Designing a minibinder against a VapC toxin

The target was a VapC family toxin of a type II toxin-antitoxin system from Mesorhizobium.

Target sequence: MRDLPSDIDADVVIEVSRLIDDAEVLLPLPVHELVKRIRTTMQARLSDHAIEELVVEMASTRGLPMVFDNV

Starting binder: PSPEERARAARERLKLMRAIFRRALENAIKKLGRVVVSAEDNPLKWRFEELAAKAPEEQIRDYVERMARLAEEGDLEGFFRVLREAYERIKRAQ

Here is the predicted structure of the unmutated complex.
């Protein structure tokens, strides 16, 4: 069973996956920029923290390198 | 210990490990401005939290303390080195 926060639904996971697929051309994956895009695009009721955790988990599952910036 | 008690302990340990990793990232970013986590260091590959739930407490405690110290120092490279060492040690013992 996947260990996802209780306030994330499958539609959020699917859309984040699509955004990561689009960003794969810009490796290493710019995690904080992706979090900002997800917040803006989806208006999800998730904190930036929860979105970041989801992005990190999905990128890790795909074996993608990640970059974290002070933005 | 009952199944509920084990599940609770595993959840608390998982929360602790995630908090330590987040702390390491925050401190490393403050120190360096930009941090890259390679595919080899990806946290899901090295699911330390899941392995820690299965290993004896005394075997894990030293690794957790070392990683917490490195996290406070913002030494993310050292953090992952200890994590890799812990994972390899625990996996070989099984």
């Amino acid at each position: 069973m996947r260990d996802l926060p209780s306030d994330i639904d499958a539609d959020v996971v699917i859309e984040v996956s699509r955004l990561i697929d689009d960003a794969e051309v810009l490796l290493p994956l710019p995690v904080h920029e992706l979090v900002k895009r997800i917040r803006t695009t989806m208006q999800a009721r998730l904190s930036d923290h929860a979105i970041e955790e989801l992005v990190v988990e999905m990128a890790s599952t795909r074996g993608l390198p990640m970059v974290f910036d002070n933005v | 210990p009952s199944p509920e008690e084990r599940a609770r302990a595993a959840r608390e340990r998982l929360k602790l490990m995630r908090a330590i990793f987040r702390r390491a990232l925050e401190n490393a970013i403050k120190k360096l401005g930009r941090v890259v986590v390679s595919a080899e260091d990806n946290p899901l590959k090295w699911r330390f939290e899941e392995l820690a739930a299965k290993a004896p407490e005394e075997q894990i405690r030293d690794y957790v303390e070392r990683m917490a110290r490195l996290a406070e120092e913002g030494d993310l490279e050292g953090f992952f080195r200890v994590l890799r060492e812990a994972y390899e040690r625990i996996k070989r013992a099984q």

All complexes described here were modelled, and all binding outcomes were predicted from them rather than measured.

The first variant introduced p.Asn42Ser into the binder's second helix, and predicted binding was improved. Asn42 had hydrogen-bonded to the backbone of target Ser60. Serine reached Ser60 through its own backbone, lay against target Gly63 and bonded to the backbone of target Leu64, while binder Leu44 and Lys45 gained backbone hydrogen bonds to Ser60. A smaller side chain probably let the helix settle closer. This variant became the template, the design on which further mutations were made.

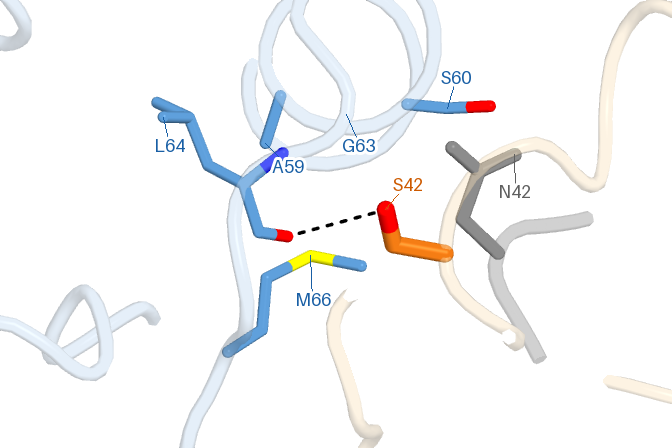
The p.Asn42Ser site, with the old side chain in gray, the new one in orange, and target residues including Ser60, Gly63 and Leu64 in blue. Throughout, dashed lines are the polar contacts of just the one model drawn; the text goes by what most predictions agree on, which may be fewer bonds.

Adding p.Arg22Phe and p.Pro43Leu made the design more likely to bind, by the model. In the first helix, Arg22 had formed a hydrogen bond to target His49 and a salt bridge to Glu53, whereas phenylalanine spread across target His49, Glu52, Glu53 and Val56. Pro43 had only grazed target Ser60, and leucine rested on Gly63. Binder Arg18 gained a salt bridge to target Glu57, although the recently acquired backbone bonds to Ser60 disappeared. Broader packing may explain the gain, but neither mutation was tested alone. Both entered the template.

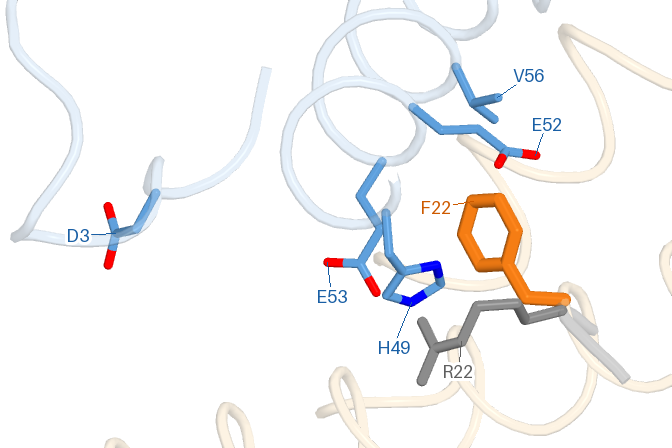
The p.Arg22Phe site with target His49, Glu52, Glu53 and Val56.

The mutation p.Leu25Met was predicted to be neutral. Either side chain reached from the first helix to target Phe68, suggesting that both hydrophobic shapes suited the ring. The template kept leucine.

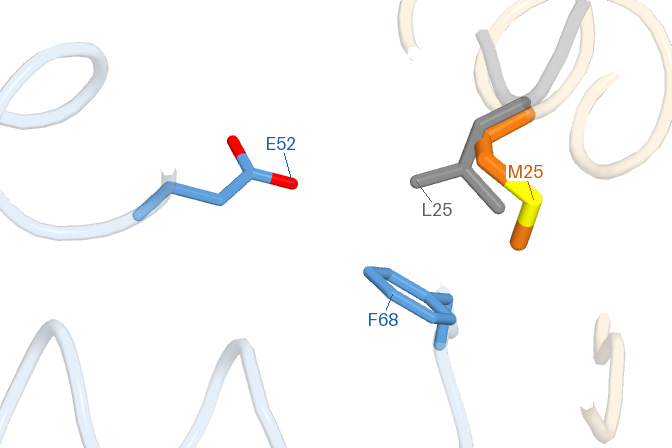
The p.Leu25Met site with target Glu52 and Phe68.

With p.Phe22Asn and p.Ala39Ser, the modelled interaction got weaker. Asparagine merely brushed target His49 and Glu53, giving up the ring's broad contact. Ser39, in the second helix, retained alanine's contact with target Pro65 and added a hydrogen bond to the Gly63 backbone. Lost packing at position 22 seemed the likelier cause, and neither mutation was kept.

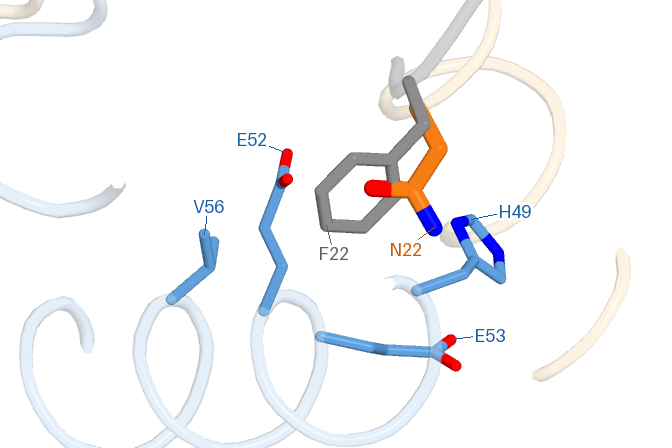
The p.Phe22Asn site with target His49, Glu52, Glu53 and Val56.

The predicted effect of p.Phe21Tyr was negative. This first-helix phenylalanine had only skimmed target Val56, and tyrosine made similarly faint contact with Val56, Glu57 and Met66. The contacts did not explain the decline, and Phe21 stayed.

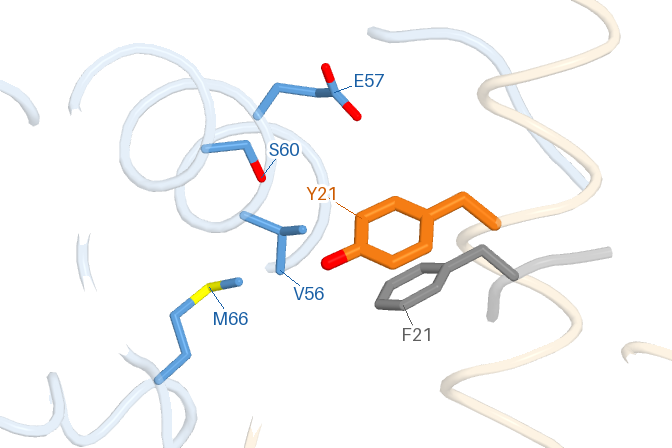
The p.Phe21Tyr site with target Val56, Glu57, Ser60 and Met66.

Combining p.Arg34Lys with p.Glu50Leu left predicted binding unchanged. In the binder's loop, lysine still lay against target Val67 and Asp69 but lacked arginine's salt bridge to Asp69, which therefore appeared dispensable. Position 50 had no lasting target contact in either form. The template remained as it was.

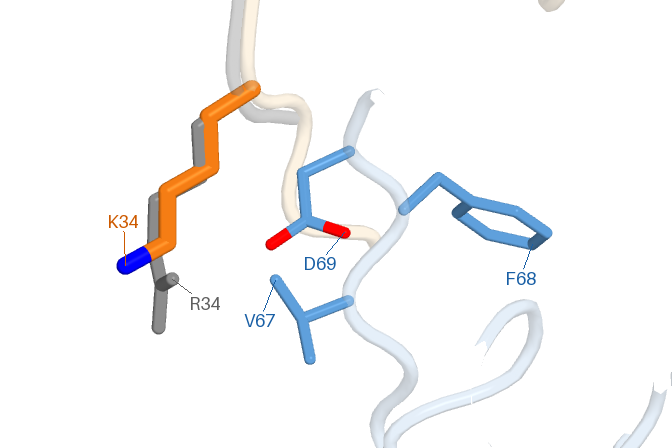
The p.Arg34Lys site with target Val67, Phe68 and Asp69.

The variant carrying p.Ala39Val and p.Ser42Glu was much less likely to bind, by the model. Valine touched target Leu64 as well as Pro65, while glutamate exchanged serine's bond to the Leu64 backbone for contact with target Met66. The binder shifted, and its Val37, Leu43 and Trp46 lost packing against target Met66, Gly63 and Ser60, respectively. Either larger side chain could have crowded the interface. Both were discarded.

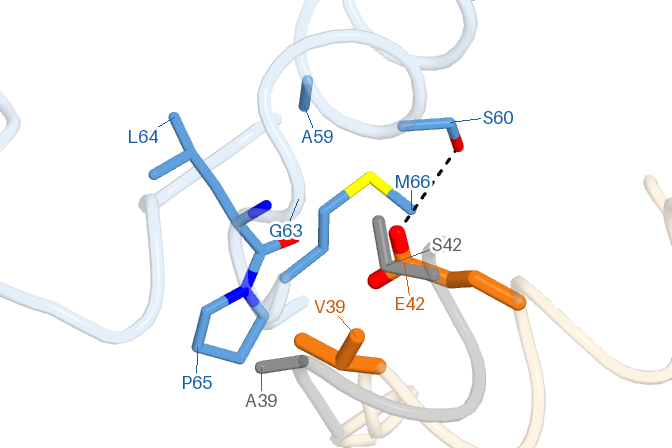
The p.Ser42Glu and p.Ala39Val sites with target Ser60, Gly63, Leu64, Pro65 and Met66.

Together, p.Val35Phe and p.Lys45Arg were predicted to be neutral. In the binder's strand, Phe35 preserved valine's backbone pairing with target Phe68 and added packing there. Arg45 formed a salt bridge to target Glu57 and a hydrogen bond to Ser60, where lysine had made only glancing contacts. However, binder Phe22 lost target Glu52 and binder Leu43 lost target Gly63, perhaps offsetting the gains. The pair was not adopted.

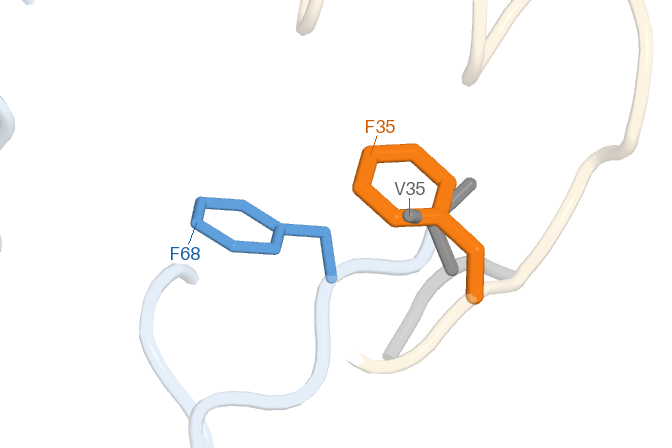
The p.Val35Phe site with target Phe68.

For p.Arg13Ile with p.Trp46Ser, the predicted effect was positive. Neither residue at position 13 engaged the target steadily. In the second helix, Trp46 had leaned on target Ser60 and Thr61; serine kept the Ser60 contact and hydrogen-bonded to target Arg2 through both backbone and side chain. A small polar residue may have made room for that arginine, although a contribution from Ile13 could not be excluded. Both mutations joined the template.

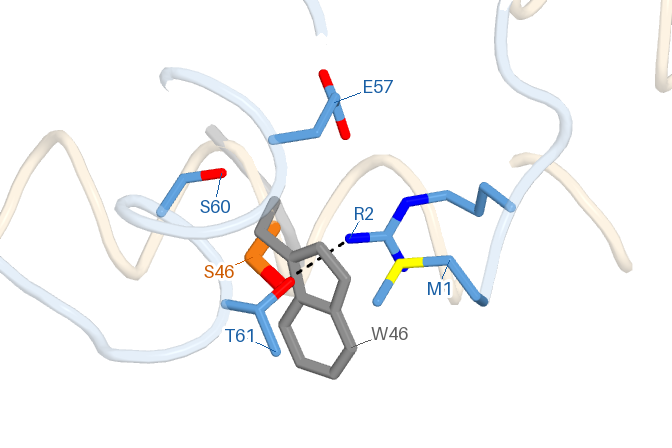
The p.Trp46Ser site with target Arg2, Glu57, Ser60 and Thr61.

Predicted binding was reduced by p.Ile29His. From the first helix, isoleucine had contacted target Phe68 and Asn70, whereas histidine met His32 and Phe68. Packing against Phe68 passed from binder Val37 to Val35, and binder Ser46 lost target Ser60. The more polar ring probably fitted this hydrophobic cluster less well, and Ile29 was retained.

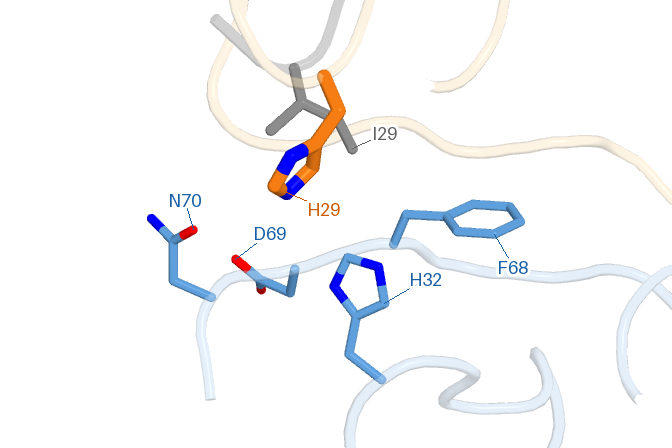
The p.Ile29His site with target His32, Phe68 and Asn70.

The mutation p.Ser42Phe was predicted to be deleterious. The ring reached target Val56, Ser60, Met66 and Phe68, but serine's contacts with Gly63 and the Leu64 backbone were gone. Despite some new contacts elsewhere, binder Arg18 lost its salt bridge to target Glu57, and binder Val37 its packing on target Met66. Bulk here apparently disturbed the surrounding interface, so the template kept serine.

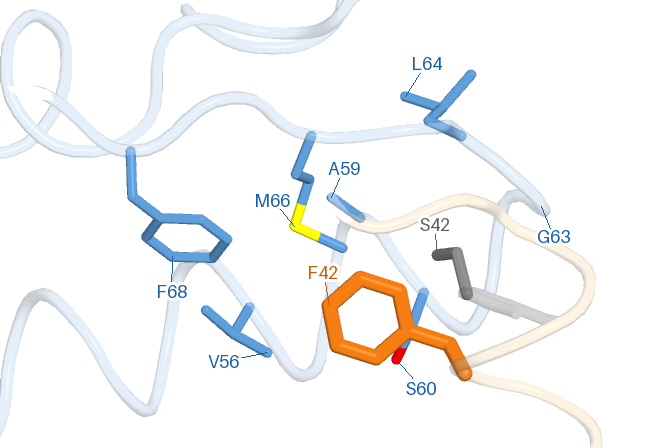
The p.Ser42Phe site with target Val56, Ser60, Gly63, Leu64, Met66 and Phe68.

After p.Phe22Ile and p.Ala39Gly, predicted binding was greatly reduced. Phe22 had covered the target helix from His49 to Val56, and Ala39 had touched target Pro65. The variant could not be placed reliably on the target, so its contacts were unknown. Loss of the flat ring, glycine's flexibility or both may have been responsible. Neither was carried forward.

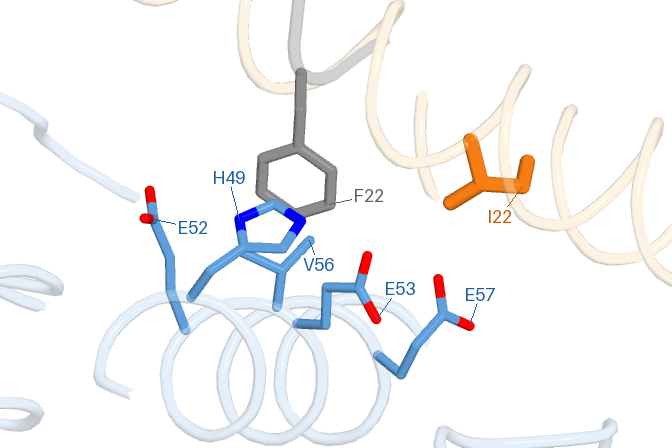
The p.Phe22Ile site, with the variant laid onto the template's pose, beside target His49, Glu52, Glu53 and Val56.

Pairing p.Lys45Phe with p.Ile90Leu weakened the modelled interaction. In this template Lys45 formed a salt bridge to target Glu57, while phenylalanine found no stable partner, and binder Arg18 lost its bridge to Glu57 too. Position 90, in the fourth helix, made no sustained target contact with either residue. Lost charge pairing was the plausible cause, and the variant was set aside.

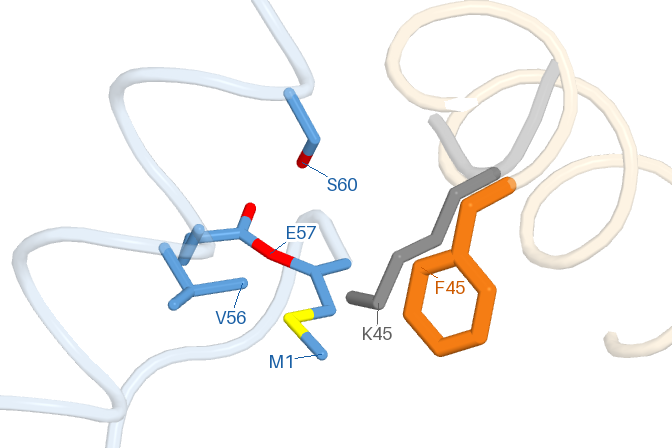
The p.Lys45Phe site with target Val56, Glu57 and Ser60.

With p.Leu32His, predicted binding was unchanged. Neither side chain at this first-helix position held a contact with the target, which probably explained the tolerance. Leucine stayed in the template.

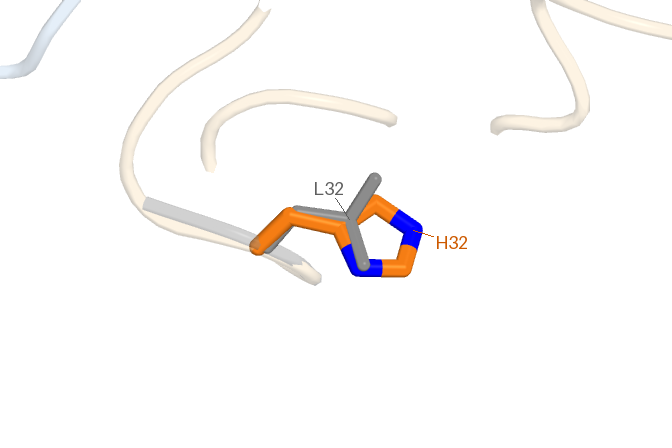
The p.Leu32His site, with no target residue near enough to be drawn.

A variant combining p.Leu32His and p.Glu49Gln was less likely to bind, by the model. His32 again had no partner. Glu49, in the second helix, had packed against target Arg2 and formed a salt bridge with it, despite lying near the like charge of target Glu57; glutamine kept none of this. Some contacts formed elsewhere, but binder Phe22 lost target His49 and Glu52. Since p.Leu32His alone had been neutral, the result pointed to p.Glu49Gln, probably through its lost charge. The template was retained.

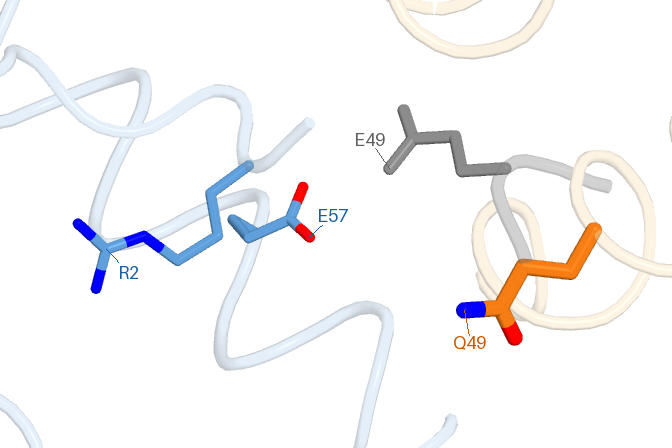
The p.Glu49Gln site with target Arg2 and Glu57.

The predicted effect of p.Ser42Leu was strongly negative. Leucine pressed against target Ser60 and Met66 in place of serine's contacts with Gly63 and Leu64. Binder Phe22 came away from target His49 and Glu52, and binder Arg18 lost packing on target Glu57. This again suggested too little room for a large residue, and the mutation was dropped.

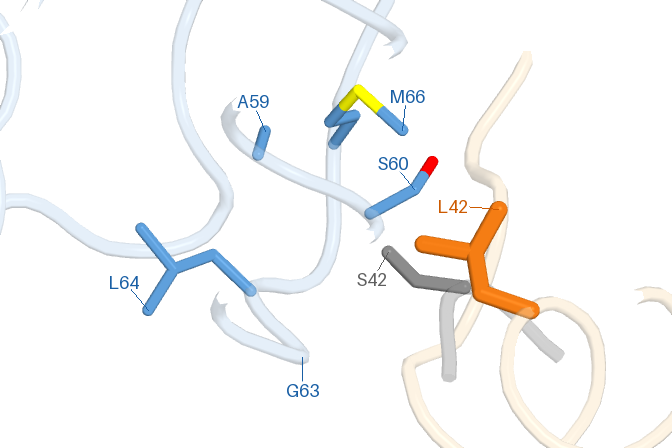
The p.Ser42Leu site with target Ser60, Gly63, Leu64 and Met66.

The combination of p.Leu32His and p.Ile90Leu was predicted to be neutral. Neither position engaged the target persistently, before or after, and the template stood. This strengthened the inference that p.Lys45Phe had caused the earlier decline when paired with p.Ile90Leu.

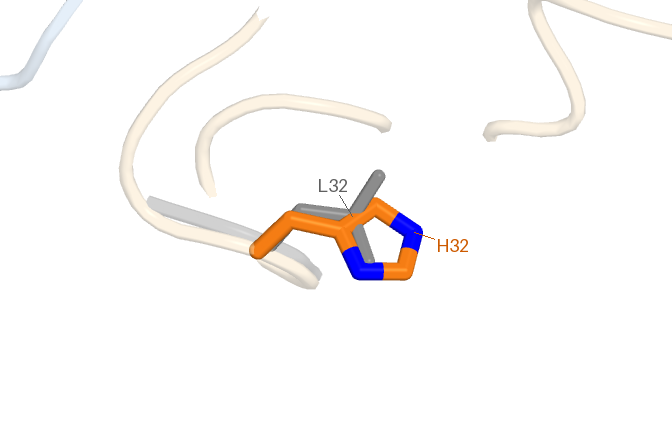
The p.Leu32His site in this variant, with no target residue close enough to show.

With p.Val37Ile and p.Ser42Ala, the modelled interaction stayed about as strong. In the strand, isoleucine preserved valine's backbone pairing with target Met66 and its packing on Met66 and Phe68. Alanine touched target Ser60 and Gly63 without serine's bond to Leu64, and binder Arg18 lost packing on target Glu57. Small size at position 42 thus seemed to matter more than the hydroxyl. Neither mutation was adopted.

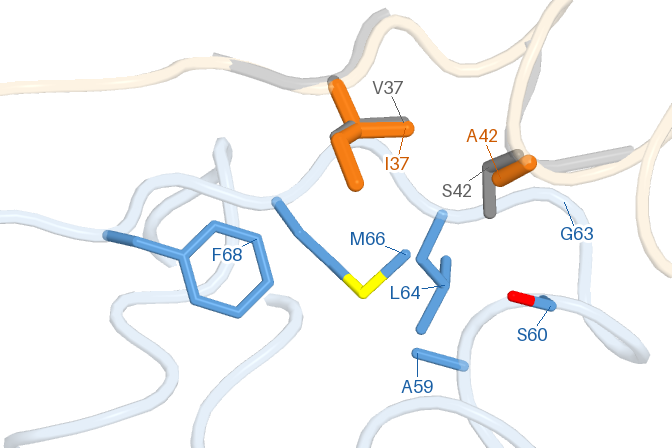
The p.Val37Ile and p.Ser42Ala sites with target Ser60, Gly63, Leu64, Met66 and Phe68.

The best design overall carried p.Arg13Ile, p.Arg22Phe, p.Asn42Ser, p.Pro43Leu and p.Trp46Ser. Its predicted binding was greatly improved over the start, and its interface was modelled with confidence.

Final binder: PSPEERARAAREILKLMRAIFFRALENAIKKLGRVVVSAEDSLLKSRFEELAAKAPEEQIRDYVERMARLAEEGDLEGFFRVLREAYERIKRAQ

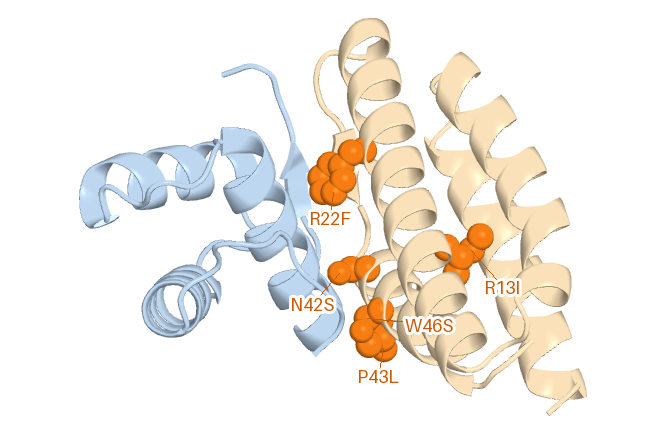
The whole final complex, with the target in pale blue, the binder in pale orange and the side chains that differ from the start as orange spheres.

Against this target, the predictions favored a binder strand whose positions 35 and 37 paired with the backbone of target Phe68 and Met66, with hydrophobic side chains at binder positions 25, 29 and 37 around Phe68. They favored a small residue at binder position 42, serine or perhaps alanine, beside target Gly63 and Leu64. Phe22 across the target helix, Ala39 on target Pro65, Leu43 on target Gly63 and Ser46 by target Arg2 were also preferred, though these binder positions were only varied in pairs. Charge pairing completed the modelled interface, with binder Arg18 and Lys45 facing target Glu57, and binder Glu49 facing target Arg2.

In the binder, the predictions argued against bulk at position 42, histidine at 29, tyrosine at 21, replacing Phe22 and Ala39 together, and removing the charge at 45 or 49. Added contacts brought no predicted benefit at position 42 when they came at the expense of the surrounding interface.